Designing an antibody against a bacterial nucleotidyl transferase domain protein

Our target is a bacterial polymerase nucleotidyl transferase domain-containing protein: MTTSHDIRTLIQIIVNKLVAEYAPKQVILFGSYAYGAPGPDSDIDLLIIKETPERFIDRWMAVKRILTGTHPSVPLEAIVLTPDEIEKRLAVGDQFIKEIFNKGEVLYAA

Here is the starting antibody Fv, with each chain numbered sequentially: VH: QVQLVQSGAEVKKPGASVKVSCKAFGYTFTGYPMHWVRQAPGQGLEWVGWINPYDGATNYAQKFQGRVTMTRDTSISTAYMELSRLRSDDTAVYYCARRDTTTKGIAIWGQGTMVTVSS VL: DIQMTQSPSSVSASVGDRVTIACRASESVLLQLNWYQQRPGKAPQLLIYAADNLASGVPSRFSGSGSGTDFTLTINSLQPEDFATYYCQQNLSLPLTFGGGTKLEIK

Backbone model:
Amino acid sequence: MTTSHDIRTLIQIIVNKLVAEYAPKQVILFGSYAYGAPGPDSDIDLLIIKETPERFIDRWMAVKRILTGTHPSVPLEAIVLTPDEIEKRLAVGDQFIKEIFNKGEVLYAA
Amino acid sequence: QVQLVQSGAEVKKPGASVKVSCKAFGYTFTGYPMHWVRQAPGQGLEWVGWINPYDGATNYAQKFQGRVTMTRDTSISTAYMELSRLRSDDTAVYYCARRDTTTKGIAIWGQGTMVTVSS
Amino acid sequence: DIQMTQSPSSVSASVGDRVTIACRASESVLLQLNWYQQRPGKAPQLLIYAADNLASGVPSRFSGSGSGTDFTLTINSLQPEDFATYYCQQNLSLPLTFGGGTKLEIK
Repeated sequence: MTTSHDIRTLIQIIVNKLVAEYAPKQVILFGSYAYGAPGPDSDIDLLIIKETPERFIDRWMAVKRILTGTHPSVPLEAIVLTPDEIEKRLAVGDQFIKEIFNKGEVLYAA
Repeated sequence: QVQLVQSGAEVKKPGASVKVSCKAFGYTFTGYPMHWVRQAPGQGLEWVGWINPYDGATNYAQKFQGRVTMTRDTSISTAYMELSRLRSDDTAVYYCARRDTTTKGIAIWGQGTMVTVSS
Repeated sequence: DIQMTQSPSSVSASVGDRVTIACRASESVLLQLNWYQQRPGKAPQLLIYAADNLASGVPSRFSGSGSGTDFTLTINSLQPEDFATYYCQQNLSLPLTFGGGTKLEIK
């Protein structure tokens, strides 16, 4: 069974691989592993902030490829947004994005 | 308790190097980046750089690029900052600092290491 | 690099006063703005993170606001222990950068 210390090591491995292969601006952990009570089926939830001209589909595919095989026993969900996209969401009061910034844990900043 | 304990004060001459240590207690050392921040007497805070203790990756502020080296020894949970070719304006208190395990953003600071560069 | 400009650089105030400190970033830092309190001779302490969230143990008389480039720290009903220097700091992009500080002096 994965403990909170074991999951933190896994999260660090994931972040290191993203940094090496995707070069994000920032990675924020959110959801139950950041501010909830994670259970056996909980996802690792990441907001990946990246300055990129890539289309949304290309970002998702790249992250999925990079992280293949890193988390075989733990589901992972990733959202890749540009700073401009985040600003636009915050300007219209997007509470999901606001919560990630208020409660999420910054795992990496470039 | 999560704690960062730094090496003692140093007095150096211009042109020398200094290596400050920061020993981590009470947490998984490799799970959190370690920042270094300095403060000249009577002045503000200045970020020097950070190290990811998991893989040793670093990022330095441009002002220090080429003069600073950050390393770690994971077997003793210790981070190091070495600053070379010291000048009188490098006189400062040097802090290591870490973000907390909580999402509340609590930063944990070492007690500071005074480095004096006598001109 | 993202430049952080604080104002004022110092302020004198009396116990019970309301004090406001401004911080401006040279480009958007989204919500990634922290405030630190530093008492003389001590390491800085985290006061506010993500623009408006109080760190653990920080009294409710402290508050933060803002997003993007303009941020404010407010102290309502100033107490003698609030006599310190305050720094803003962006943590969106490396290098992490601090404002120049605001020294709060009690009259």

All structures and binding outcomes here are computed predictions, not measurements.

The first trial puts leucine in place of heavy Tyr32, alanine in place of heavy Asp100 and tryptophan in place of light Leu94. Predicted affinity decreases sharply. Originally, Tyr32 rests against target Arg8, Leu94 against target Ala109 and Ala110, and Asp100 has no steady partner. The variant cannot be placed reliably, so the cause is unclear. The starting design remains our best so far, the incumbent.

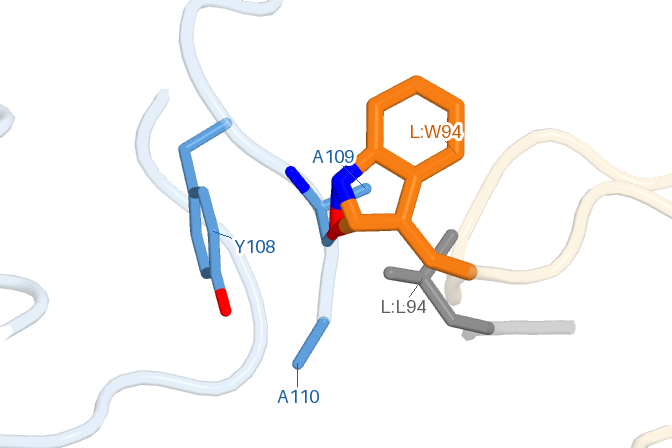
Tryptophan in place of light Leu94, with the old side chain gray, the new one orange, and target Tyr108, Ala109 and Ala110 blue. Here and below, any dashes link polar atoms that lie close in one sampled model; the text counts only contacts that most of the models share.

Next come glutamine in place of both heavy Asp55 and light Asn53, and phenylalanine in place of light Leu31. The modelled interaction gets much weaker, leaving no dependable structure. In the incumbent, Leu31 lies against target Leu90 and Phe101, and Asn53 hydrogen-bonds to target Asn102. Larger side chains may fit these places poorly.

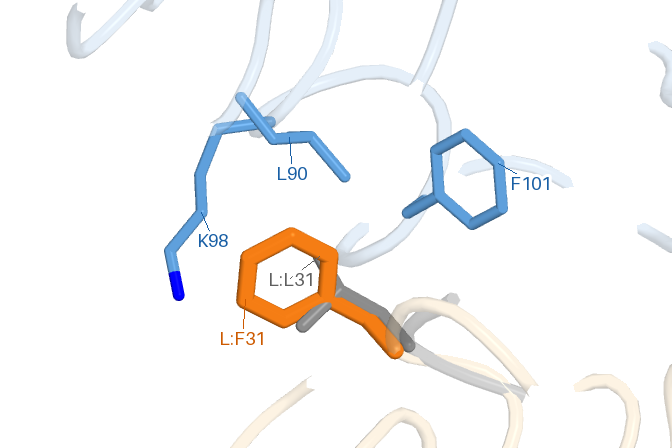
Phenylalanine in place of light Leu31, overlaid on the earlier pose beside target Leu90, Lys98 and Phe101.

With lysine in place of heavy Arg99, threonine in place of heavy Asp100 and isoleucine in place of light Leu94, the design underperforms in silico. Arg99 hydrogen-bonds to the backbone of target Val106. Lysine keeps the charge but perhaps not that geometry, though the new contacts are uncertain.

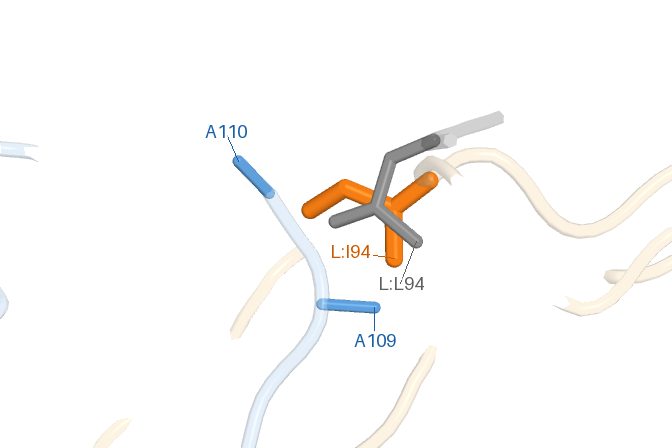
Isoleucine in place of light Leu94, near target Ala109 and Ala110.

Leucine in place of light Gln32, with glutamate in place of light Leu92, is predicted to weaken binding greatly. No clear pose emerges, but leucine's side chain cannot reproduce the hydrogen bond from Gln32 to target Gln26. Glutamate may also pack less well than Leu92 against target Lys25, despite the opposite charges.

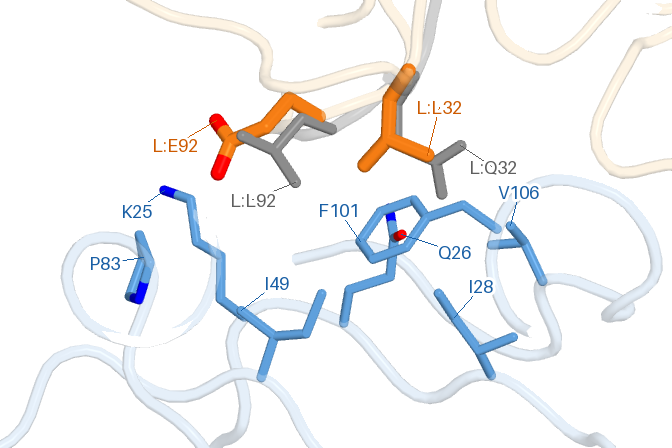
Glutamate in place of light Leu92 and leucine in place of light Gln32, overlaid on the earlier pose near target Lys25, Gln26 and Phe101.

Now we put aspartate in place of heavy Gly31 and glutamate in place of heavy Arg99. Predicted affinity decreases steeply. Gly31 only grazes target Arg8 and Gln12, whereas Arg99 makes that bond to target Val106, which a carboxylate cannot donate. Without a trustworthy structure, this explanation stays tentative.

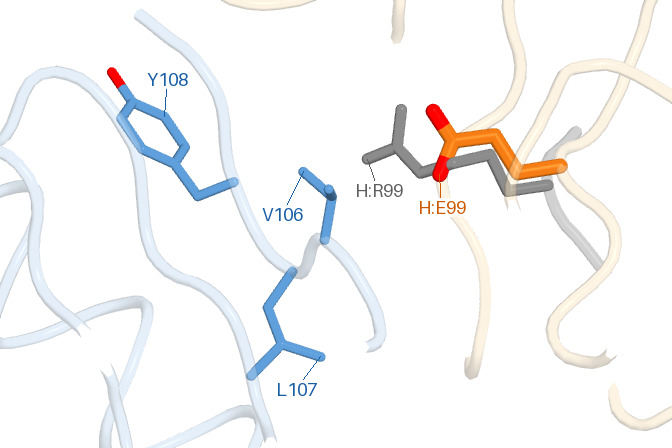
Glutamate in place of heavy Arg99, near target Val106, Leu107 and Tyr108.

The next trial has asparagine in place of light Ser28, phenylalanine in place of light Leu92 and valine in place of light Ser93. Together they are predicted to strengthen binding. Phe92 keeps the contact with target Lys25 and the backbone bond to Gln26, and adds packing against target Gln26 and Ile49. The broader ring may outweigh the loss of the serines' hydrogen bonds to target Glu87 and Lys25, and of heavy Asn52's to target Asn16. This variant becomes the incumbent.

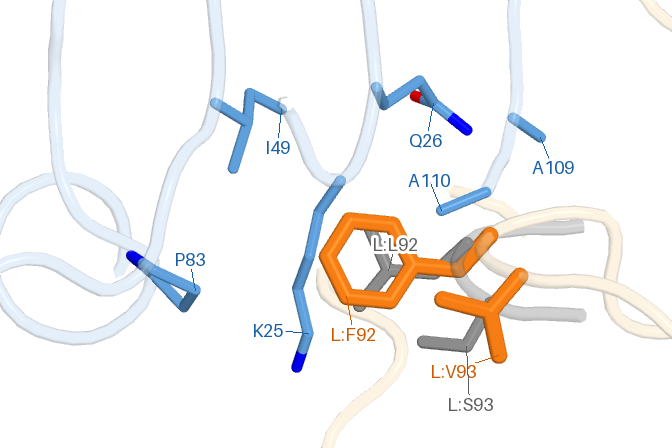
Phenylalanine in place of light Leu92 and valine in place of light Ser93, near target Lys25, Gln26, Ile49 and Ala110.

On that background we try glutamate in place of heavy Gly31, histidine in place of light Tyr49 and leucine in place of light Asn53. The modelled interaction gets far weaker, and its geometry is uncertain. Gly31 and Tyr49 make only glancing contacts, so losing Asn53's hydrogen bond to target Asn102 is a plausible cause.

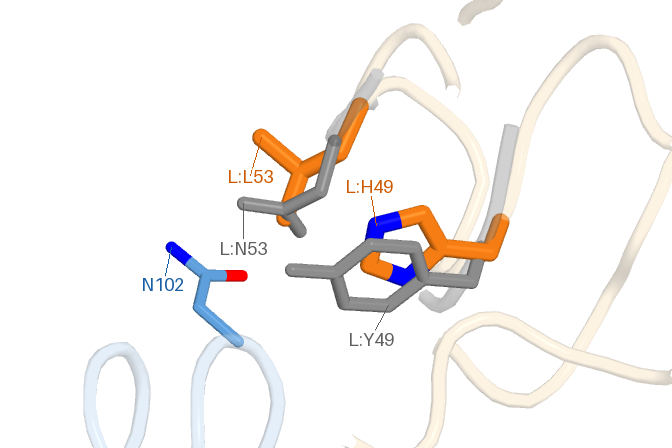
Leucine in place of light Asn53 and histidine in place of light Tyr49, beside target Asn102.

With aspartate in place of heavy Tyr54 and glutamine in place of light Asn91, predicted affinity increases. The local contacts don't explain it: position 54 loses touch with target Gln12, and position 91 simply keeps its backbone bond to target Gln26. Elsewhere, light Leu31 reaches target Lys98, and light Asn28 and Gly68 engage target Glu87, suggesting a small shift in seating. Both mutations carry forward.

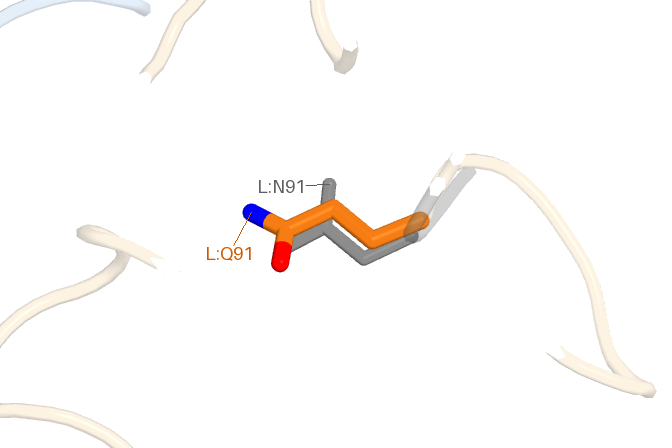
Glutamine in place of light Asn91, with no target residue close enough to draw.

Then come serine in place of heavy Thr103, isoleucine in place of light Leu30 and tyrosine in place of light Leu94. The combination is predicted to boost binding greatly. Ser103 hydrogen-bonds to the backbone of target Gly104, where threonine has no lasting contact. Ile30 loses target Ile49 but keeps Pro83, Ile86, Glu87 and Phe101. Tyr94 retains the backbone bond to target Ala110 and extends its packing to Ala109. Light Asn28 also trades contact with target Glu87 for a bond to the Pro83 backbone. We cannot apportion the credit, and all three mutations join the incumbent.

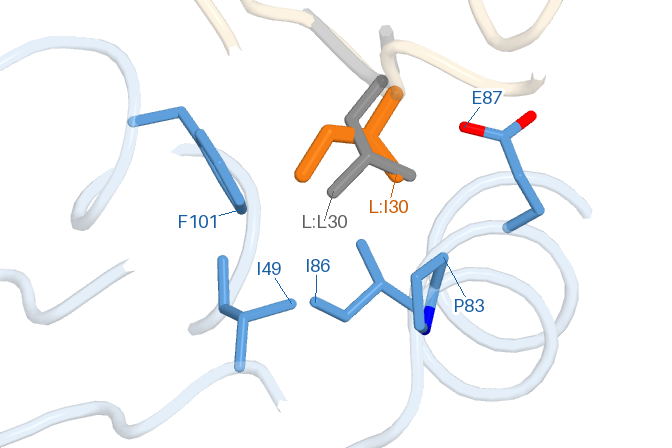
Isoleucine in place of light Leu30, among target Ile49, Pro83, Ile86, Glu87 and Phe101.

A design with tyrosine in place of heavy Thr102, phenylalanine in place of light Ile30 and valine in place of light Leu31 underperforms badly in silico, with no convincing pose. Ile30 and Leu31 cover a largely hydrophobic patch on the target's helices around Phe101. A ring might crowd one position while valine underfills the other.

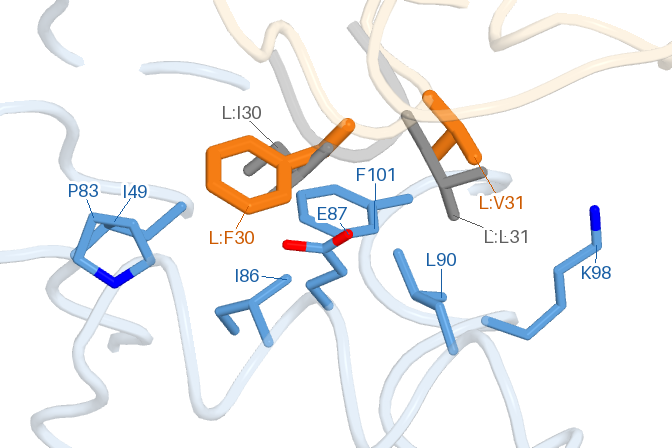
Phenylalanine in place of light Ile30 and valine in place of light Leu31, near target Ile86, Leu90 and Phe101.

Within the light chain, we put valine in place of Ala50, aspartate in place of Asn53 and alanine in place of Tyr94. Predicted affinity decreases markedly. Val50 gains packing against target Phe101, but Asp53 loses the hydrogen bond to target Asn102. Ala94 keeps its backbone bond while giving up the packing against target Ala109 and Ala110. The losses apparently outweigh the gain.

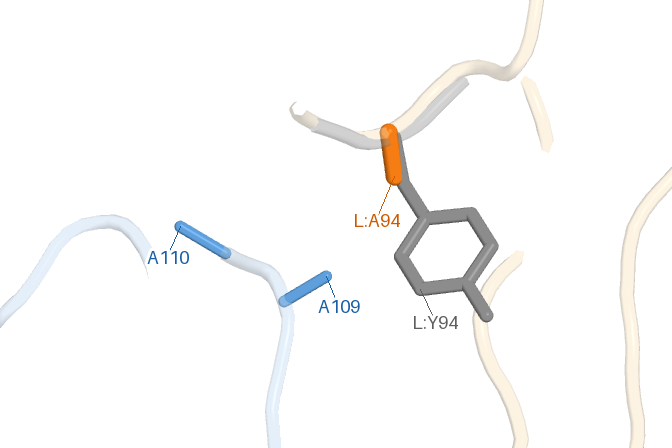
Alanine in place of light Tyr94, beside target Ala109 and Ala110.

Aspartate in place of light Leu31, glutamate in place of light Asp52 and asparagine in place of light Phe92 are predicted to diminish binding severely. The new contacts are unknown, but two hydrophobic packing residues become polar, which probably suits target Leu90, Phe101 and Ile49 poorly. Lengthening Asp52 could also disturb its salt bridge with target Lys98.

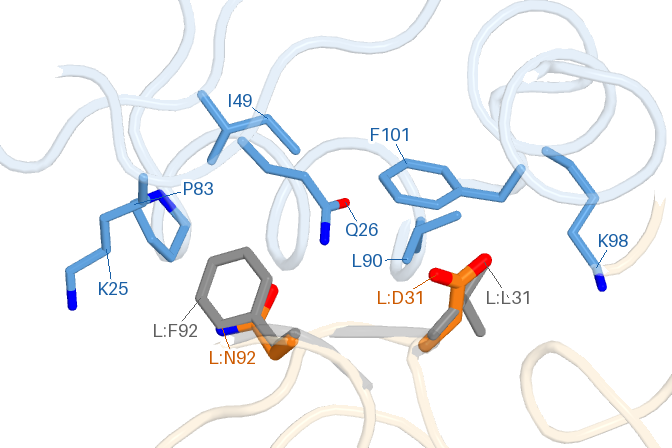
Asparagine in place of light Phe92 and aspartate in place of light Leu31, overlaid on the earlier pose near target Ile49, Leu90 and Phe101.

With aspartate in place of light Gln32 and phenylalanine in place of light Tyr49, the modelled interaction gets much weaker. Asp32 still hydrogen-bonds to target Gln26 but no longer packs against it, and light Ile30 exchanges target Glu87 for Ile49. Position 49 skims target Asn102 either way. These changes look modest for such a drop; a charge beside target Phe101 may add to the cost.

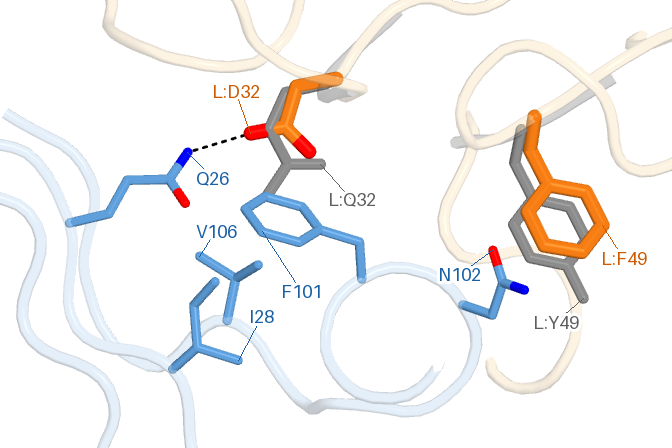
Aspartate in place of light Gln32 and phenylalanine in place of light Tyr49, near target Gln26, Phe101 and Asn102.

Another trial pairs valine in place of heavy Thr102 with leucine in place of light Tyr94. This is predicted to weaken binding substantially. Position 102 loses only a faint contact with target Glu105, and Leu94 keeps tyrosine's partners, so the contacts offer little explanation.

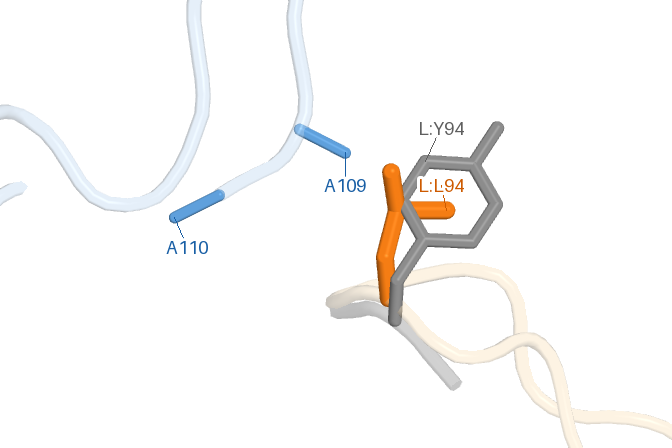
Leucine in place of light Tyr94, beside target Ala109 and Ala110.

Now take isoleucine in place of light Asn28, leucine in place of light Gln32 and serine in place of light Asn53. Predicted affinity decreases sharply, and the pose is unresolved. The replaced amides hydrogen-bond to target Pro83, Gln26 and Asn102, respectively, so several polar anchors probably go at once.

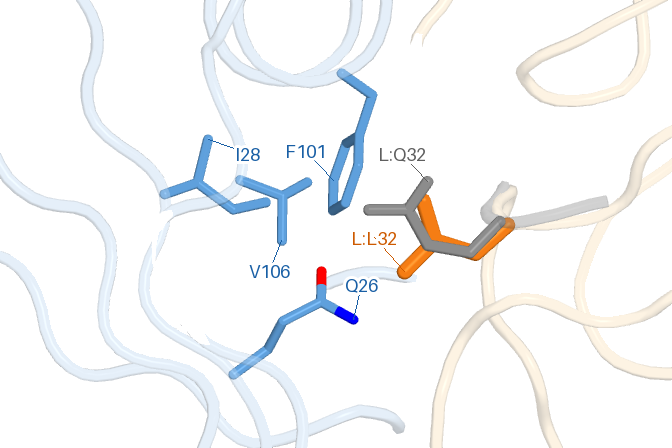
Leucine in place of light Gln32, near target Gln26, Ile28, Phe101 and Val106.

With leucine in place of light Glu27, phenylalanine in place of light Asn53 and lysine in place of light Phe92, the design greatly underperforms in silico. Lacking a reliable structure, we can only suspect the loss of the bond to target Asn102, or a positive charge where the ring meets target Lys25 and Ile49.

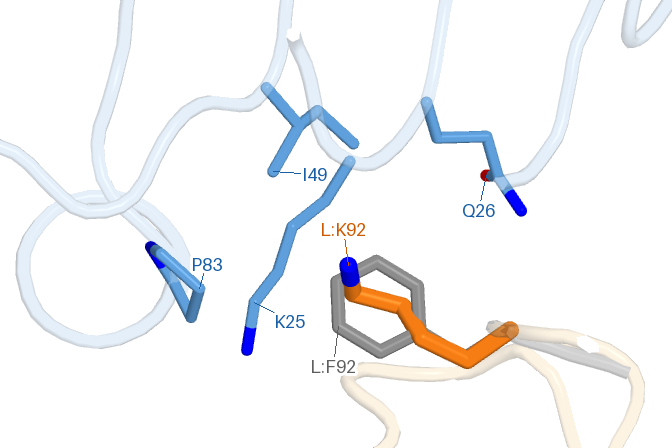
Lysine in place of light Phe92, overlaid on the earlier pose near target Lys25, Gln26, Ile49 and Pro83.

The best design overall therefore carries heavy Asp54 and Ser103, with light Asn28, Ile30, Gln91, Phe92, Val93 and Tyr94. Its interface is confidently modelled, and its predicted affinity is far above the start's: VH: QVQLVQSGAEVKKPGASVKVSCKAFGYTFTGYPMHWVRQAPGQGLEWVGWINPDDGATNYAQKFQGRVTMTRDTSISTAYMELSRLRSDDTAVYYCARRDTTSKGIAIWGQGTMVTVSS VL: DIQMTQSPSSVSASVGDRVTIACRASENVILQLNWYQQRPGKAPQLLIYAADNLASGVPSRFSGSGSGTDFTLTINSLQPEDFATYYCQQQFVYPLTFGGGTKLEIK

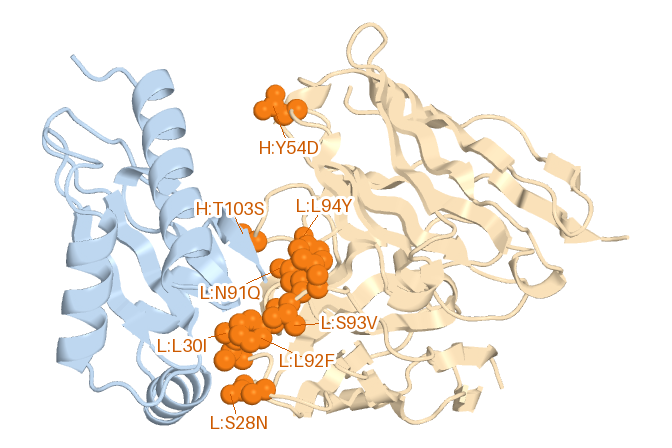
The final complex, with the target pale blue, the binder pale orange and the changed side chains as orange spheres.

So what does this target want? The predictions favor an interface carried mostly by the light chain. Aliphatic side chains at light 30 and 31 cover the helical patch around target Phe101. Phenylalanine at light 92 spans target Lys25, Gln26, Ile49 and Pro83, and tyrosine at light 94 covers the target's terminal alanines.

Around that packing, they favor neutral amides at light 28, 32 and 53 for hydrogen bonds, aspartate at light 52 opposite target Lys98, and serine at heavy 103 for the backbone of target Gly104. Light Ser67 and Gly68 add framework bonds to target Glu87. Since every mutation comes in company, each preference is an inference. Still, the predictions argue against charges at light 31, 32 or 92, against shrinking light 94, and against giving up those amides.